Mutating a minibinder against Ignicoccus hospitalis transcription factor E

The starting design is a helical minibinder of 67 residues with no reliably predicted way of sitting on its target, the HTH TFE/IIEalpha-type domain of transcription factor E from Ignicoccus hospitalis. Nothing here is measured in a lab: a model predicts each structure, and its rating of the interface decides each outcome.

Target: PLEELLEFVRSVAGEDGVRVFKELMRYEDISEEQLTETLGMKPNDVRRALYKLERYGLVRNYKIRNENDGTYIYYWYVDRETLN

Starting design: SEEEAAELERKIQENRRIARRLREEVARARSGEDEERLLRELQPYAEAMYAIIRRYNAVVEEIRRAQ

The two are predicted to dock like this:
């Protein structure tokens, strides 16, 4: 059930983790920048939460190169295989 | 292959753009009937997106291990 999942999220990534995880569940994927903007959190707090969640297999990422400027954009998503 | 990864990347970006546009329309829907129609239109894109991302990650991992 969702309540038990969110309590686990809180235990491993804190309240920041719960906020981040709940927002990720609304999208198939989302960039760190968009996630930060939507939540109104500090970028470093979002990044820290994402990596804590990733460490426990709750979220994964992938990156896509922007050919126009050579930068990479990281997209995050909930690892639904792990949740089931 | 790197060609397969590039093709999946394009599909991801296009699918994401469409799905997010539809989600914005859902948020602006003024009636339950419009909302339900839009959610039904969104569903196949959302389901396909997850599958495409998983395949992309598998292909990228395959390329990484070959190096």

All mutations are in the binder. Each mutant is made from the running best, initially the starting design, and compared with it.

The first mutant, p.Arg23Asp with p.Ile53Trp and p.Asn57Met, is predicted to diminish binding. It reverses a charge in helix 1 and puts larger, hydrophobic side chains in helix 2. Neither design docks convincingly, so contacts cannot explain the decline.

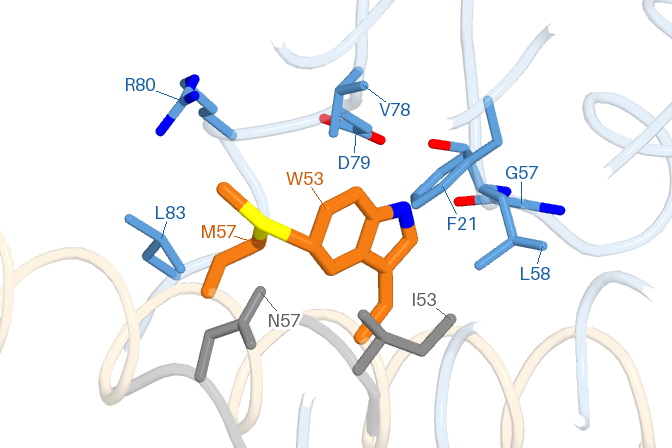
Mutations p.Ile53Trp and p.Asn57Met, old binder laid onto the new pose, with old side chains gray, new ones orange and target residues, including Phe21, Val78 and Arg80, blue. Only one of the repeated predictions is pictured each time, with dashes for its possible hydrogen bonds; the text counts only contacts that most of the models share.

Combining p.Arg20Val and p.Ala46Lys gives a mutant that is inferior by the score. Helix 1 loses a positive charge and helix 2 gains one, while the binder's placement remains uncertain.

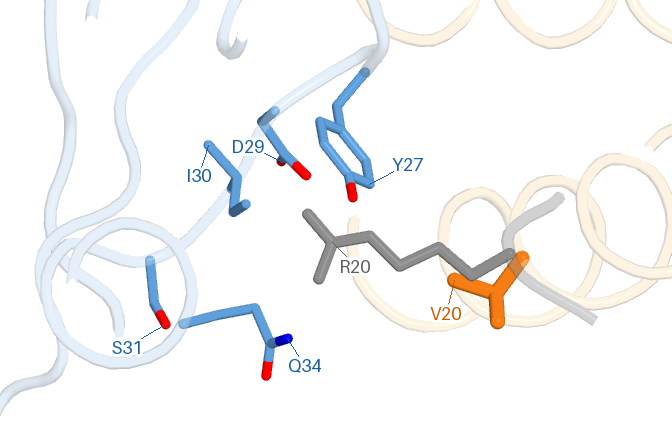
Mutation p.Arg20Val with target Tyr27, Asp29 and Ile30.

With p.Arg20Asn, p.Arg23His and p.Tyr50Thr, the design is probably less likely to bind, by the model. Two arginines and an aromatic ring give way to smaller polar groups, and no dependable interface emerges.

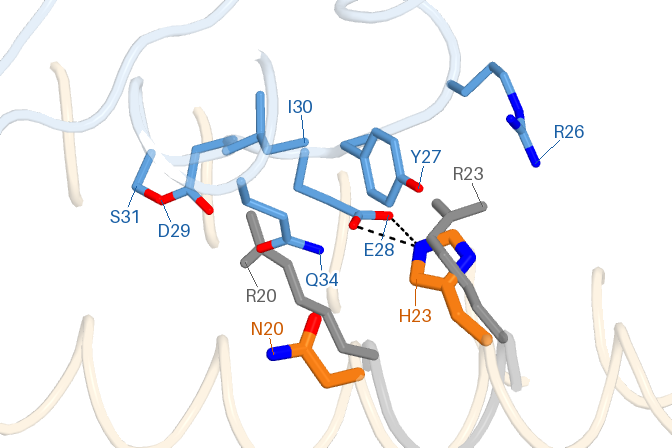
Mutations p.Arg20Asn and p.Arg23His with target Tyr27, Glu28 and Asp29.

The set p.Glu9Val, p.Ala46Lys and p.Tyr56Phe is predicted to be damaging. It removes a carboxylate and a hydroxyl and adds a positive charge, again without a trustworthy pose to interpret.

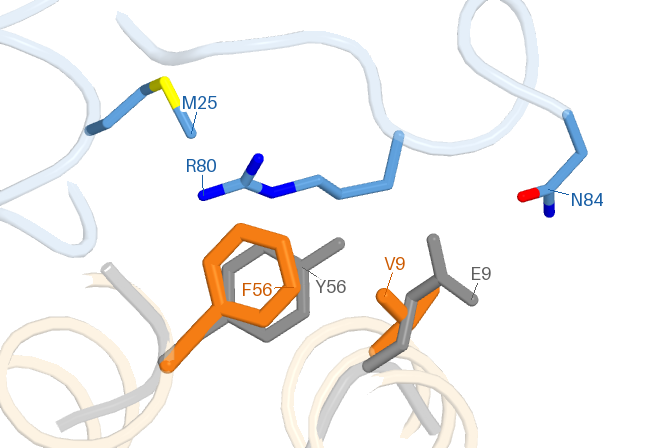
Mutations p.Glu9Val and p.Tyr56Phe, old binder overlaid on the new pose, with target Met25, Arg80 and Asn84.

Placing two flexible methionines in helix 1, through p.Glu9Met and p.Ile12Met, is predicted to diminish binding. The docking stays unresolved, and the starting design remains the running best.

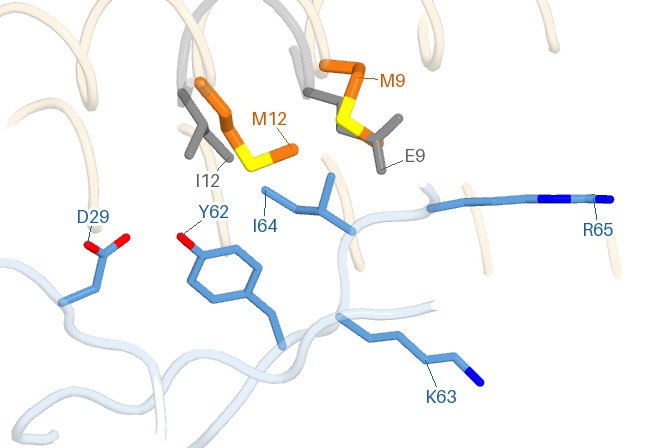
Mutations p.Glu9Met and p.Ile12Met with target Tyr62, Ile64 and Arg65.

The pair p.Glu47Asp and p.Asn57Gln is predicted to boost binding greatly and becomes the running best. The binder now takes a definite position, with both helix 2 residues at the interface. Binder Asp47 forms a salt bridge with target Arg80. Binder Gln57 lies against Tyr62 and Tyr77 on the target's strands, hydrogen bonding to Tyr77 and the backbone of target Asn61. Each mutation keeps its functional group and changes the length by one carbon, which suggests that reach matters, although their contributions cannot be separated.

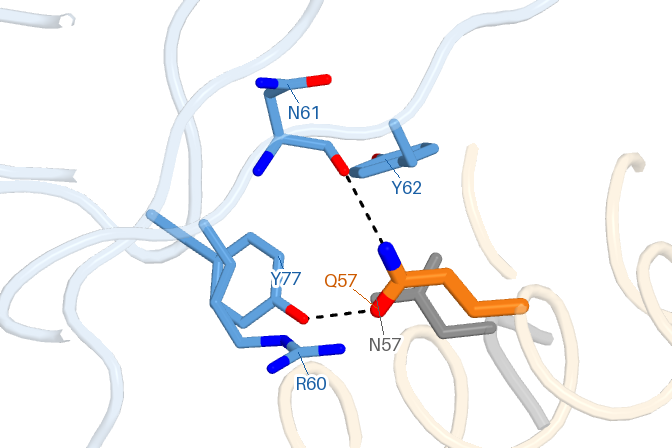
Mutation p.Asn57Gln with target Asn61, Tyr62 and Tyr77.

A mutant carrying p.Met49His, p.Arg54Lys and p.Val60Glu is far inferior by the score. In the running best, binder Met49 touches target Glu28, while binder Arg54 rests on target Arg60 and Tyr77 and pairs with Asp79. The mutant sits differently: its His49 contacts target Tyr27 and Glu28, and its Lys54 hydrogen bonds to target Thr38. Binder position 60 makes no lasting contact either way. Lysine may be unable to replace arginine's broad, flat charged group, but no single mutation can be blamed.

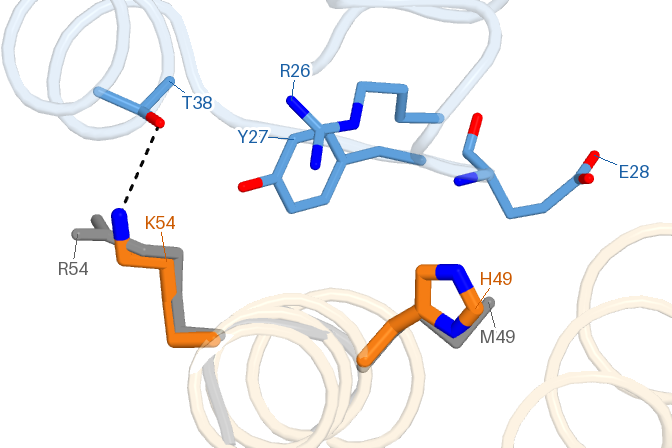
Mutations p.Met49His and p.Arg54Lys, old binder overlaid on the new pose, with target Tyr27, Glu28 and Thr38.

Together, p.Ala46Lys, p.Met49Gln and p.Ile52Leu are predicted to be slightly advantageous, and all are carried forward. Binder positions 46 and 49 previously just leaned on target Glu28. They still do, but Lys46 adds a hydrogen bond to the backbone of target Met25 and another between its own backbone and target Arg80, while Gln49 bonds to target Asp29. Binder residue 52 stays off the interface. Elsewhere, binder Arg20 gains a salt bridge with target Glu28, and binder Gln57 loses its packing against target Tyr77. The added polar contacts may account for the small gain.

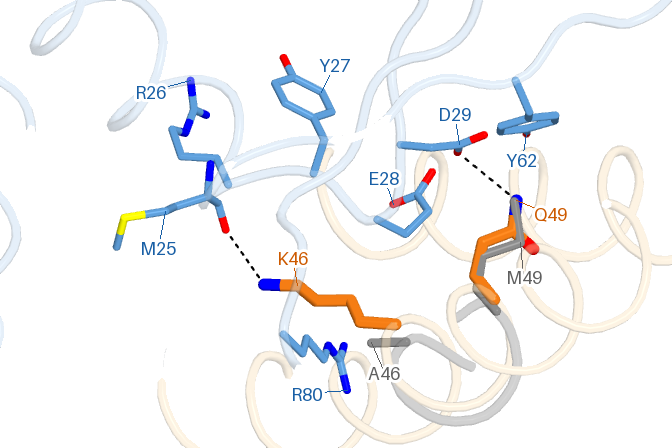
Mutations p.Ala46Lys and p.Met49Gln with target Met25, Glu28, Asp29 and Arg80.

On its own, p.Asp34Glu makes the design less likely to bind, by the model. Neither acid at this helix 2 position holds a contact with the target. Binder Ala19 loses touch with target Glu28, and binder Lys46 loses its bond to target Met25, so the effect may be indirect.

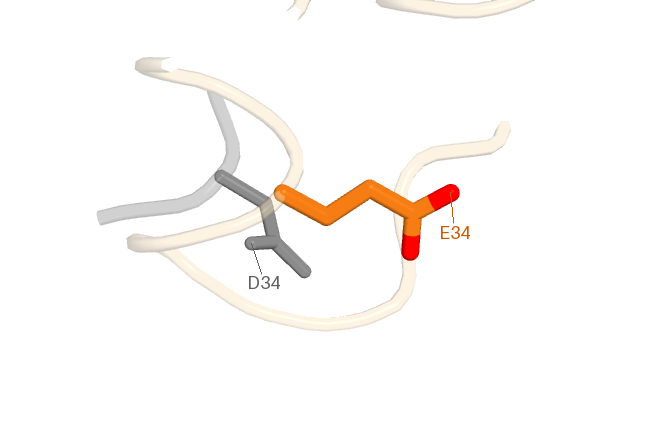
Mutation p.Asp34Glu, with no target residue near enough to draw.

The mutation p.Gln43Glu is predicted to be tolerated, with essentially no change, and is not kept. Binder Gln43 in helix 2 only grazes target Arg80, and glutamate forms no steady contact despite its complementary charge. Binder Gln13 gains packing against target Ile64. The bond from binder Lys46 to target Met25 disappears here too, suggesting that it is dispensable.

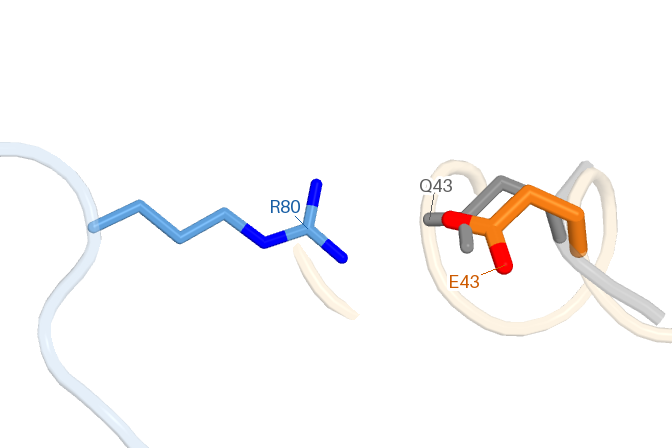
Mutation p.Gln43Glu with target Arg80.

The combination of p.Gln43Glu, p.Tyr50Phe and p.Gln57Asp is predicted to be severely damaging. Before, binder Tyr50 nestles against target Tyr77 and Arg80 and hydrogen bonds to Asp79 and the Arg80 backbone. Afterwards the binder shifts: its Phe50 meets target Tyr27, Ile30 and Gln34, its Asp57 leaves the strands to pair with target Arg26, and its Glu43 brushes target Ile64 and Tyr75. Since p.Gln43Glu alone is neutral, suspicion falls on the missing hydroxyl at 50, the short acid at 57, or both.

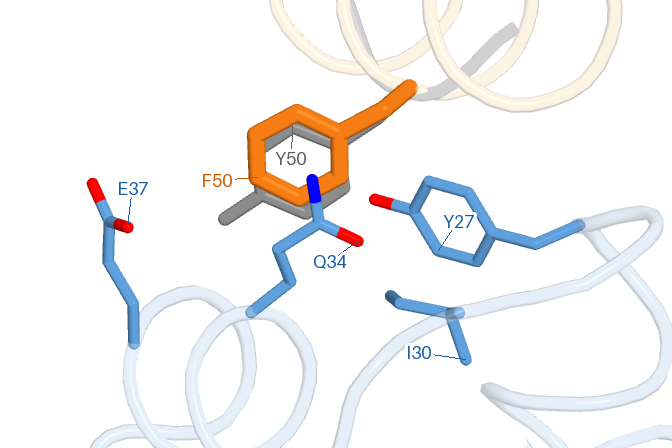
Mutation p.Tyr50Phe, old binder overlaid on the new pose, with target Tyr27, Ile30 and Gln34.

Introducing p.Glu9Met, p.Tyr50Asp and p.Arg54His is predicted to diminish binding sharply. Binder position 9 touches target Ile64 either way. Binder Asp50 retains only the packing against target Arg80, without tyrosine's hydrogen bonds. Binder Arg54 had a hydrogen bond to target Tyr77 and a salt bridge with target Glu81, whereas histidine merely rests against Glu81. The bridge from binder Asp47 to target Arg80 also goes, so the likely cause is the unravelling of this polar network.

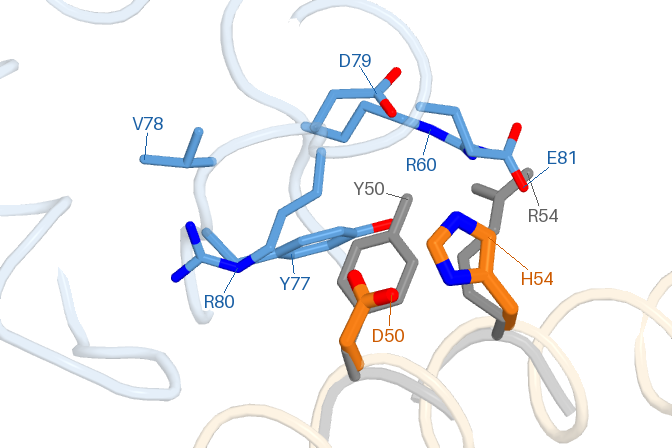
Mutations p.Tyr50Asp and p.Arg54His with target Tyr77, Asp79, Arg80 and Glu81.

The mutant p.Ala51Ile is superior by the score and becomes the running best. Neither side chain has a stable target contact, and binder Arg20 even loses its interactions with target Tyr27, Glu28 and Asp29, so contacts do not explain the gain. The larger hydrophobic group might steady helix 2 next to binder Tyr50.

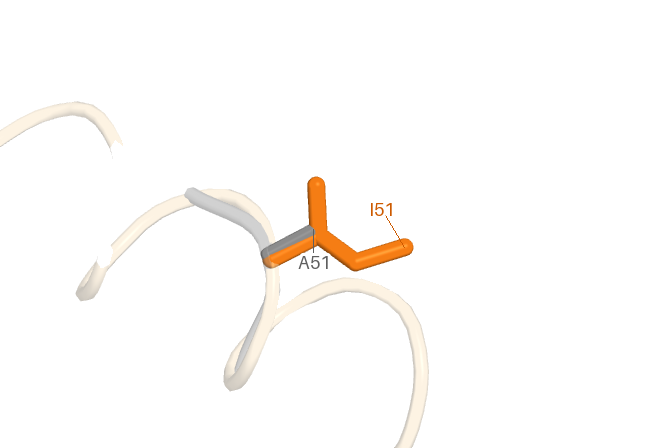
Mutation p.Ala51Ile, with no target residue close enough to show.

Pairing p.Asp47Glu with p.Gln57Ile leaves the design far less likely to bind, by the model. Binder Glu47 hardly contacts target Arg80, where aspartate made a salt bridge. Binder Ile57 lies against target Tyr62 and Tyr77, but its side chain cannot supply glutamine's hydrogen bonds. Binder Tyr50 also loses its bond to target Asp79. Preserving charge and packing alone appears insufficient.

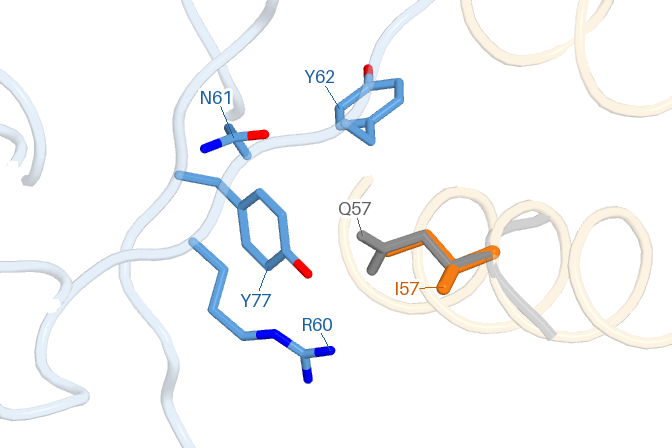
Mutation p.Gln57Ile with target Asn61, Tyr62 and Tyr77.

The mutant with p.Gln43Asn and p.Ile53Phe is far inferior by the score, and the model can no longer place it reliably. Binder Gln43 was peripheral, whereas binder Ile53 fitted against target Asp29, Tyr62 and Tyr77. A rigid phenyl ring may crowd that site, though the mutation is not tested alone.

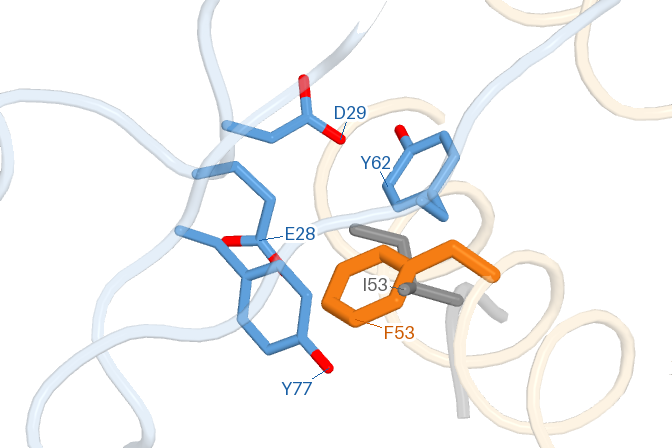
Mutation p.Ile53Phe with target Asp29, Tyr62 and Tyr77.

The overall best carries p.Ala46Lys, p.Glu47Asp, p.Met49Gln, p.Ala51Ile, p.Ile52Leu and p.Asn57Gln. It has a confidently modelled interface and is predicted to bind far better than the starting design.

Final design: SEEEAAELERKIQENRRIARRLREEVARARSGEDEERLLRELQPYKDAQYILIRRYQAVVEEIRRAQ

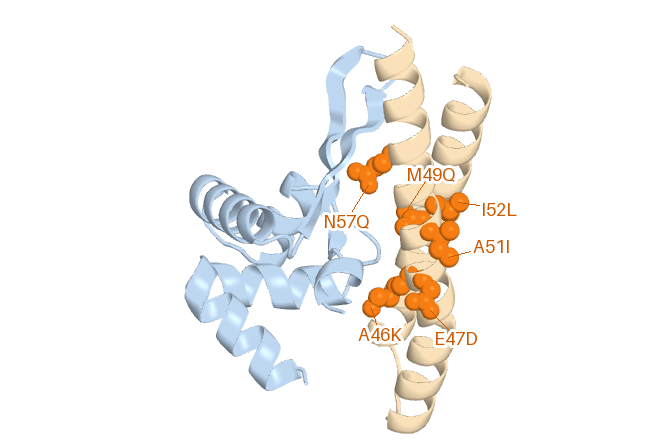
The whole final complex, target pale blue and binder pale orange, with side chains that differ from the start as orange spheres.

The predictions favor a binder whose helix 2 combines snug packing with well-placed polar groups. They prefer a short acid at 47 for target Arg80, and glutamine at 57 to reach target Tyr77 and the Asn61 backbone. Between these, tyrosine at 50 offers a ring and a hydroxyl to target Tyr77, Asp79 and Arg80, isoleucine at 53 fits against target Tyr62 and Tyr77, and arginine at 54 reaches target Glu81 despite the like charge of target Arg60 nearby. These preferences are inferred from combined mutations, as is the smaller benefit of lysine at 46 and glutamine at 49. Isoleucine at 51 helps as a single change, from outside the interface.

Helix 1 completes the modelled site with its original residues: binder Arg16 and Arg23 pair with Asp29 and Glu28, respectively, in an acidic target loop, while binder Glu9 and Ile12 cover target Ile64 and Tyr62. The predictions argue against combinations that remove the hydroxyl or ring at 50, put an aromatic at 53, replace arginine at 54, lengthen the acid at 47 or give up glutamine at 57. They also disfavor glutamate at 34, a conservative change with no steady target contact.